Scientist: A phenylalanine in a loop of our target, a terminase from Gemella, lies against several side chains of the starting nanobody.

The target sequence, possibly a single domain, is: MKKFLLEKINQPDNILEIEKVNRYMQFVELIAKLKQDIKKQGVTIVVENGSQSYIKTHPAIAEISKLNTSMLAIERTWNFKVDYIEDINDDDLI

The nanobody starts as: DVQLQASGGGSVQAGGSLRLSCVASQNISDYVPMGWYRQVPGSQRERVALILAFSSQYAGSVEGRFTISRDNAKNSIYLQMNNLKPEDSAVYYCRAYLDRSYWGQGTQVTVSS

Predicted starting complex, target first:
């Protein structure tokens, strides 16, 4: 994944573009961890407040939504729509 | 290793529609970029559609006519091709960008006048 993104930005020496790829990959990793927490704890949690209890969504759901929005914003800065013939290197051939 | 199986090609008249499918041998994360490519004899492969985690991008020649989509429950991506033209005739390939590139087998699309 990271290798593909770095190859497609067309400016591999551009430190701002490299930083965006690194941040994007960090968000992917963080989302995977937050999803693991939801899997262990469930999509809802019971919150107790004195003699009352109520059901609340897992806090990680809101954080995943924020990370998804940040990842989409990065994706919109990448232009992979340029019509070009993609070179297939020897590692991709039979 | 991941294996990709492309299908859904065939013959259709101009203005028609086809839906290509690409099924993976195992679950592929939504965060893995995937794409559709096409090749005519004597030419190199060109990317016609790319799906990212939250967005999709298209070659200018197919934008507005083709739609890439993902169904993780079926380990699949699709290419809905509408308003087909004779110049869309090609062998279509799917690709996944994991630790390395994985390619599907080609599926022939033929559009007649």
């Amino acid at each position: 994944m990271k290798k593909f993104l770095l190859e497609k930005i067309n400016q591999p020496d551009n430190i701002l573009e490299i930083e965006k790829v690194n941040r994007y990959m960090q968000f992917v990793e963080l989302i995977a961890k937050l999803k693991q927490d939801i899997k262990k704890q469930g999509v809802t949690i019971v919150v107790e407040n004195g003699s009352q209890s109520y059901i609340k969504t897992h806090p990680a759901i809101a954080e995943i939504s924020k990370l998804n929005t940040s990842m989409l914003a990065i994706e919109r800065t990448w232009n992979f729509k340029v019509d070009y013939i993609e070179d297939i290197n020897d590692d991709d051939l039979i | 290793d991941v294996q990709l199986q492309a299908s859904g090609g065939g013959s259709v008249q101009a203005g028609g529609s086809l839906r290509l499918s690409c099924v993976a041998s195992q679950n592929i994360s939504d965060y893995v970029p995937m794409g559709w490519y096409r090749q005519v004899p004597g030419s190199q492969r060109e990317r016609v559609a790319l799906i990212l985690a939250f967005s999709s991008q298209y070659a200018g020649s197919v934008e507005g006519r083709f739609t890439i989509s993902r169904d993780n429950a079926k380990n699949s991506i699709y290419l809905q091709m509408n308003n087909l033209k004779p110049e869309d005739s090609a062998v279509y390939y799917c690709r996944a960008y994991l630790d390395r590139s994985y390619w599907g087998q080609g599926t022939q699309v033929t559009v007649s006048s």

Colleague: All the structures and binding changes here are computed, not measured. Numbering runs sequentially along each chain, with no antibody scheme.

Scientist: The first trial is L52P, in CDR2. Is predicted binding diminished?

Colleague: Yes, greatly. Leu52 rests against the target's Glu75 and Phe80, whereas the variant has no reliable placement. Proline may distort the loop as well as remove that packing.

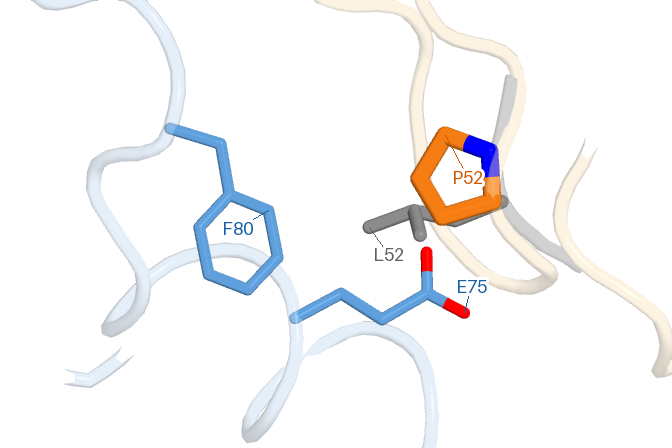
L52P overlaid on the earlier pose, with the old side chain gray, the new one orange, and target Glu75 and Phe80 blue. These views use one predicted model apiece and draw its polar contacts as dashes; the discussion ignores those that don't recur across predictions.

Scientist: Are F54L and S55N, together in CDR2, likely to harm binding?

Colleague: Yes, they are likely very harmful. Phe54 lies along the target's helical Asn68, Met71, Leu72 and Glu75, and both original residues hydrogen-bond to that glutamate. No convincing complex emerges, and either swap could be responsible.

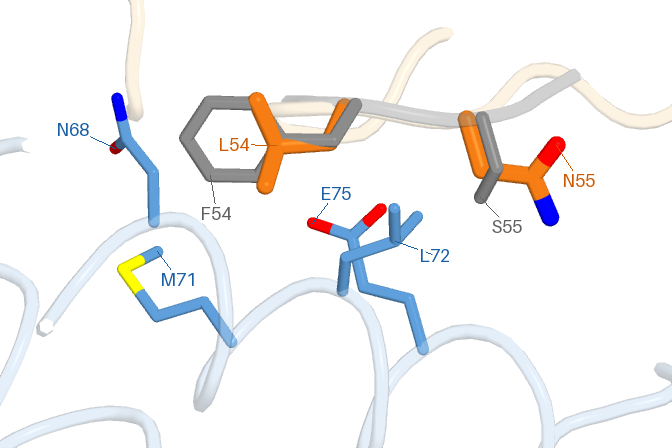
F54L and S55N beside target Asn68, Met71, Leu72 and Glu75.

Scientist: Is the CDR2 variant Q57F predicted to be a stronger binder?

Colleague: Yes, stronger, and it becomes the baseline. Gln57's hydrogen bonds to the backbone of target Trp78 and Phe80 go, but packing against Phe80 remains, which may suit a nonpolar side chain better. The nanobody also shifts: its Pro33 leaves target Met1 and Phe4 for Met25, and its Tyr31 gains packing against target Lys35 and Asn68. The benefit may therefore not be local.

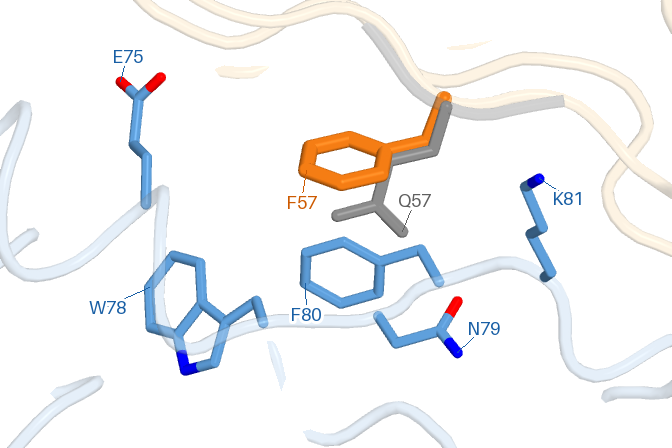
Q57F with target Trp78, Asn79 and Phe80.

Scientist: Would F57L, with Y97S in CDR3, be a gain or a loss?

Colleague: A predicted gain, so both swaps enter the baseline. Leu57 touches target Trp78 as well as Phe80, perhaps fitting that aromatic patch better. Tyr97's contact with target Phe4 disappears, and serine only grazes target Met25. The binder's Pro33 gains target Tyr24 and Ile94, although salt bridges to target Lys81 and Asp90 are lost. Neither swap can be credited alone.

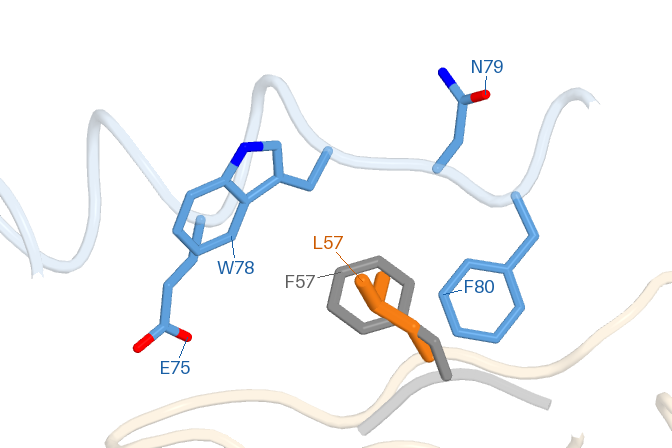
F57L with target Glu75, Trp78, Asn79 and Phe80.

Scientist: Will the target be bound less tightly after P33T, in CDR1, plus F54S?

Colleague: Yes, far less tightly in the prediction. Pro33 nestles against target Tyr24, Met25 and Ile94, while Phe54 covers the helix. Small polar replacements plausibly serve these greasy surfaces poorly, but there is no dependable structure to inspect.

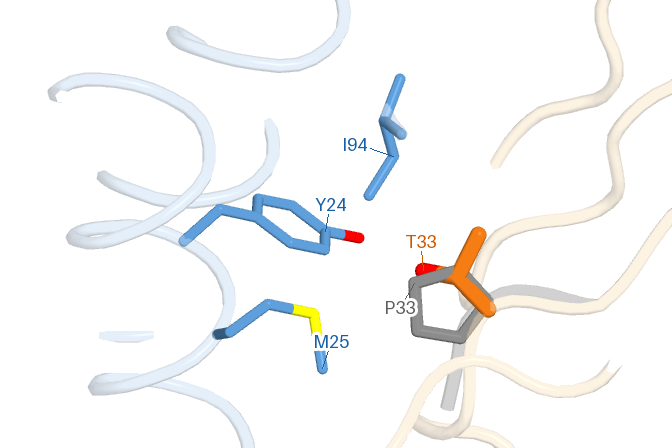
P33T overlaid on the earlier pose, near target Tyr24, Met25 and Ile94.

Scientist: Does F54R, with L98M in CDR3, make this a weaker binder?

Colleague: Yes, it is predicted to be much weaker, with no settled arrangement. Leu98 merely brushes target Met25, so I suspect the charge replacing Phe54 beside target Met71 and Leu72, though the pair cannot prove it.

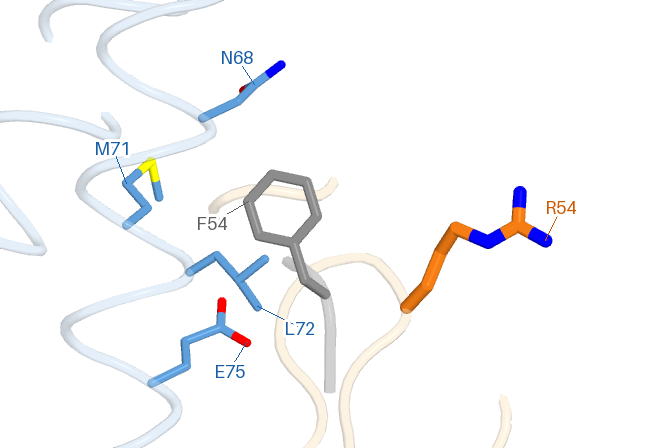
F54R overlaid on the earlier pose, near target Asn68, Met71, Leu72 and Glu75.

Scientist: Is modelled binding diminished when F54R comes with L50R, also in CDR2?

Colleague: Yes, sharply. Leu50 contacts target Phe80 and Ile94, so both swaps put charge where hydrophobic packing was. That may be why the nanobody finds no clear position.

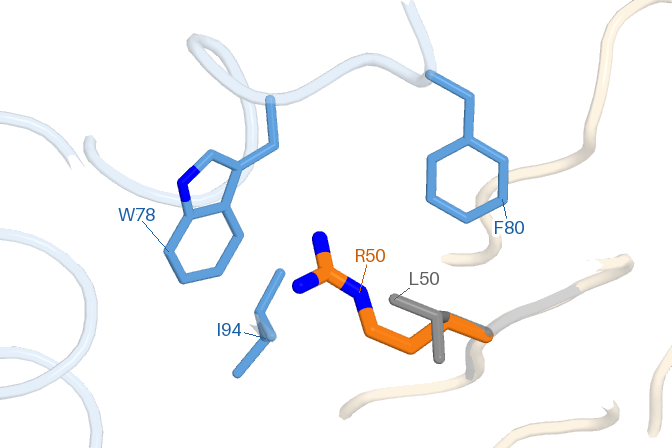
L50R overlaid on the earlier pose, near target Trp78, Phe80 and Ile94.

Scientist: Is L52F with F54Y likely to be harmful?

Colleague: Yes, likely very harmful. In the baseline, Leu52 meets target Glu75 and Trp78, next to Phe54's stretch of helix. Extra bulk and a hydroxyl might crowd that region, but the variant's placement is too uncertain to tell.

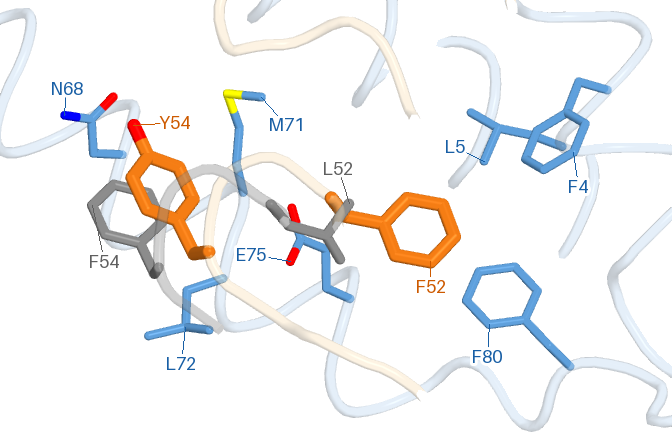
L52F and F54Y with target residues including Met71, Leu72, Glu75 and Phe80.

Scientist: Is the variant with P33G and S97K a stronger binder?

Colleague: No, it is computed to be far weaker, without a trustworthy complex. Glycine removes the ring touching target Tyr24, Met25 and Ile94 and may loosen CDR1. Lysine adds length and charge near target Met25. Either could matter.

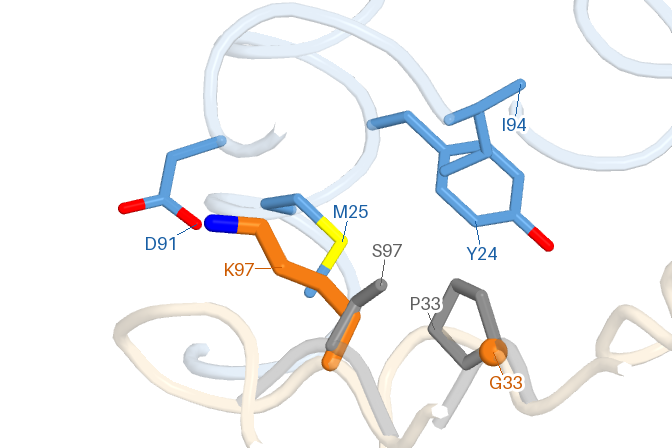
P33G and S97K overlaid on the earlier pose, near target Tyr24, Met25, Asp91 and Ile94.

Scientist: Would L50A plus S97M be a gain or a loss?

Colleague: A large predicted loss. Alanine probably cannot reach target Phe80 and Ile94 as leucine does, while methionine adds bulk where serine hardly meets the target. The new contacts cannot be established.

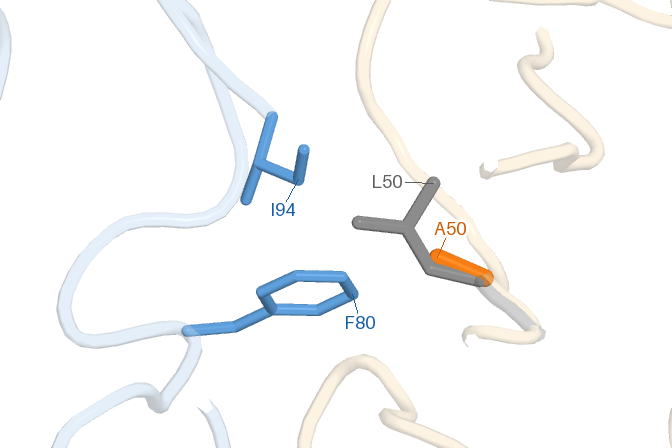
L50A overlaid on the earlier pose, near target Phe80 and Ile94.

Scientist: Will the target be held less tightly after Y31S, in CDR1?

Colleague: Yes, much less tightly, as modelled. The binder's Tyr31 packs against the target's helical Val28, Ile31, Asn68 and Met71 and hydrogen-bonds to Asn68. Serine only skims that surface, and the binder's Phe54 loses Met71 too. A new salt bridge from binder Asp30 to target Lys35 apparently cannot compensate.

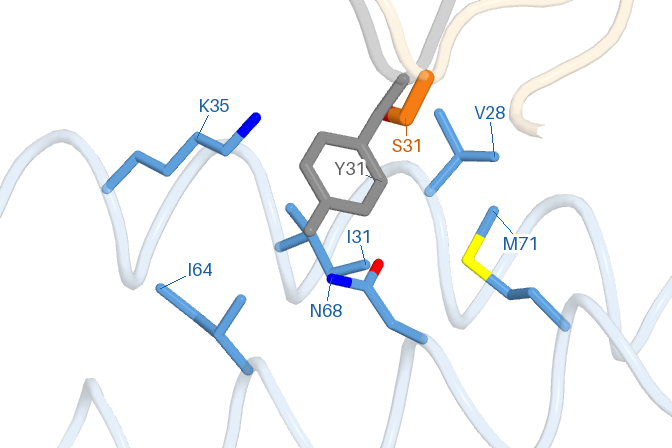
Y31S with target Val28, Ile31, Lys35, Asn68 and Met71.

Scientist: Does L98V make this a weaker binder?

Colleague: No, predicted binding is about unchanged, and the baseline keeps leucine. Both side chains only brush target Met25, so there seems little to lose by shortening this one.

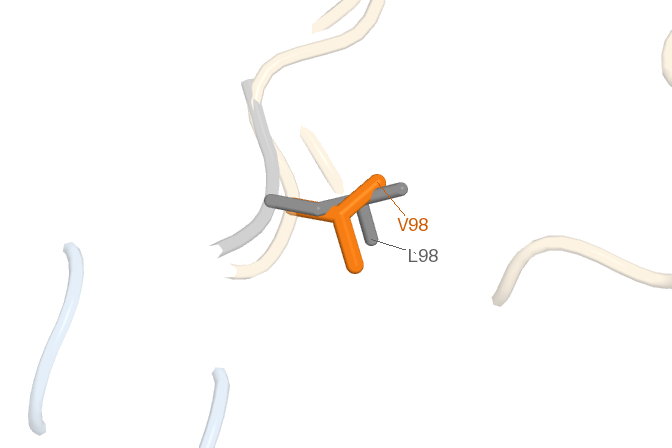
L98V, with no target residue close enough to draw.

Scientist: Is binding expected to be diminished in the Y31L variant?

Colleague: Yes, diminished, though less than with serine. Leucine keeps target Val28 and Ile31 but loses Asn68 and Met71, including the hydrogen bond. Hydrophobic bulk seems to do part of tyrosine's job, without its reach.

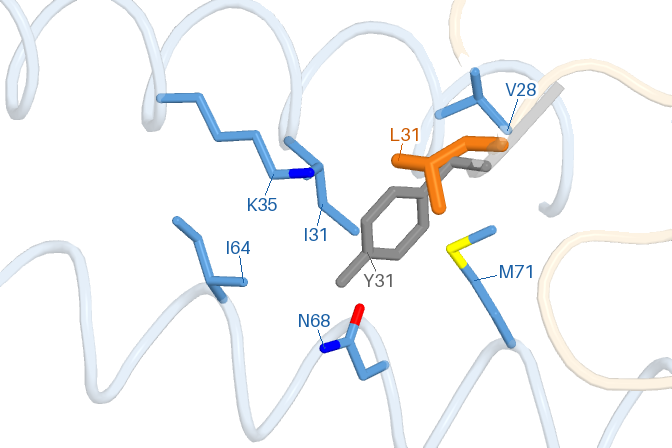
Y31L with target Val28, Ile31, Asn68 and Met71.

Scientist: Is R100Y, in CDR3, likely to be harmful?

Colleague: No, likely neutral, and it is not carried forward. Neither residue keeps a steady contact with the target. The binder's Arg95 loses a hydrogen bond to the backbone of target Asp90, at little apparent cost.

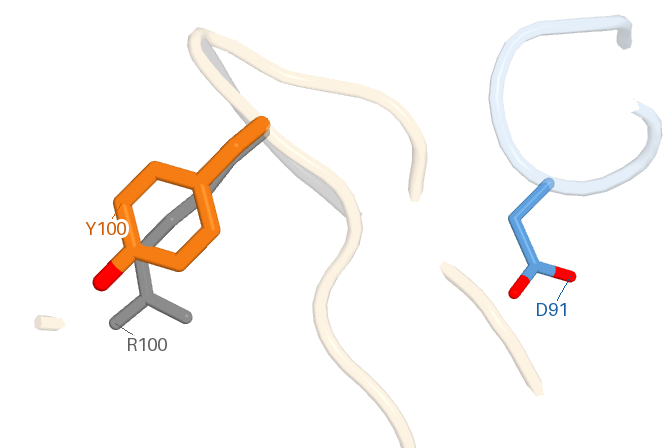
R100Y with target Asp91.

Scientist: Is the variant with Y31F and S55R a stronger binder?

Colleague: No, it is predicted to be far weaker, and its position is unresolved. Phenylalanine lacks tyrosine's hydroxyl for bonding to target Asn68. Arginine complements target Glu75 in charge but may be too long to reproduce serine's hydrogen bonding. Their effects cannot be separated.

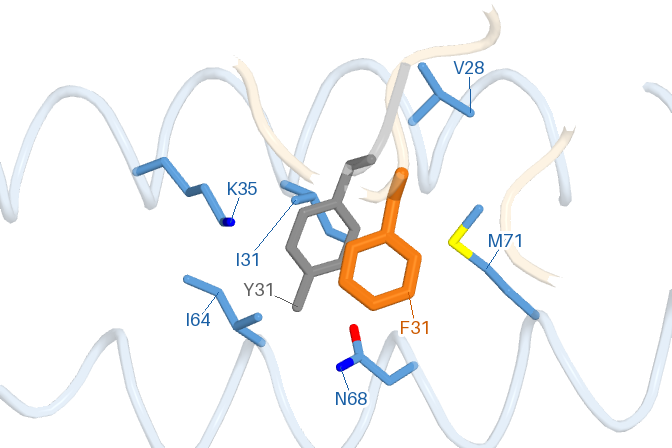
Y31F with target Val28, Ile31, Asn68 and Met71.

Scientist: Would F54R, with S101A in CDR3, be a gain or a loss?

Colleague: A heavy predicted loss, with no credible bound arrangement. The ring against the target helix goes, as does the Ser101 hydroxyl available to bond with target Asp91. Every pairing with F54R fares badly, which implicates that swap without isolating it.

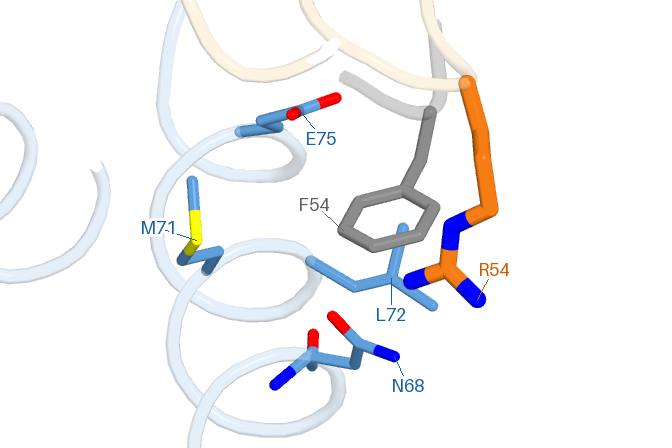
F54R overlaid on the earlier pose, beside target Asn68, Met71, Leu72 and Glu75.

Scientist: Which design comes out best overall?

Colleague: The one from the fourth trial, carrying Q57L and Y97S relative to the start. It is predicted to bind better than the starting nanobody, with moderate confidence in its interface.

Its sequence is: DVQLQASGGGSVQAGGSLRLSCVASQNISDYVPMGWYRQVPGSQRERVALILAFSSLYAGSVEGRFTISRDNAKNSIYLQMNNLKPEDSAVYYCRASLDRSYWGQGTQVTVSS

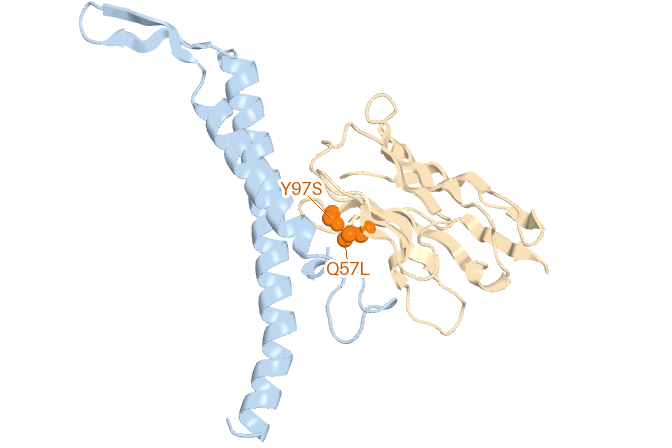
The final complex, with the target pale blue, the binder pale orange, and the Q57L and Y97S side chains as orange spheres.

Scientist: So what does this target want from a binder?

Colleague: The predictions favor hydrophobic packing supported by hydrogen bonds. Single swaps give the clearest evidence: tyrosine at binder position 31, reaching from target Val28 to Asn68, and leucine over proline at 52. Position 57 favors a nonpolar side chain against target Phe80, with leucine, which also reaches Trp78, doing best in combination with binder Ser97.

Paired swaps suggest, less firmly, keeping the binder's Phe54 against the helix, Pro33 and Leu50 around target Ile94, and a small hydrogen-bonding Ser55 beside target Glu75. Binder positions 98 and 100 tolerate the single swaps tried. The predictions argue against shrinking the main packing residues, replacing them with charged ones, or enlarging positions 52 and 54 together.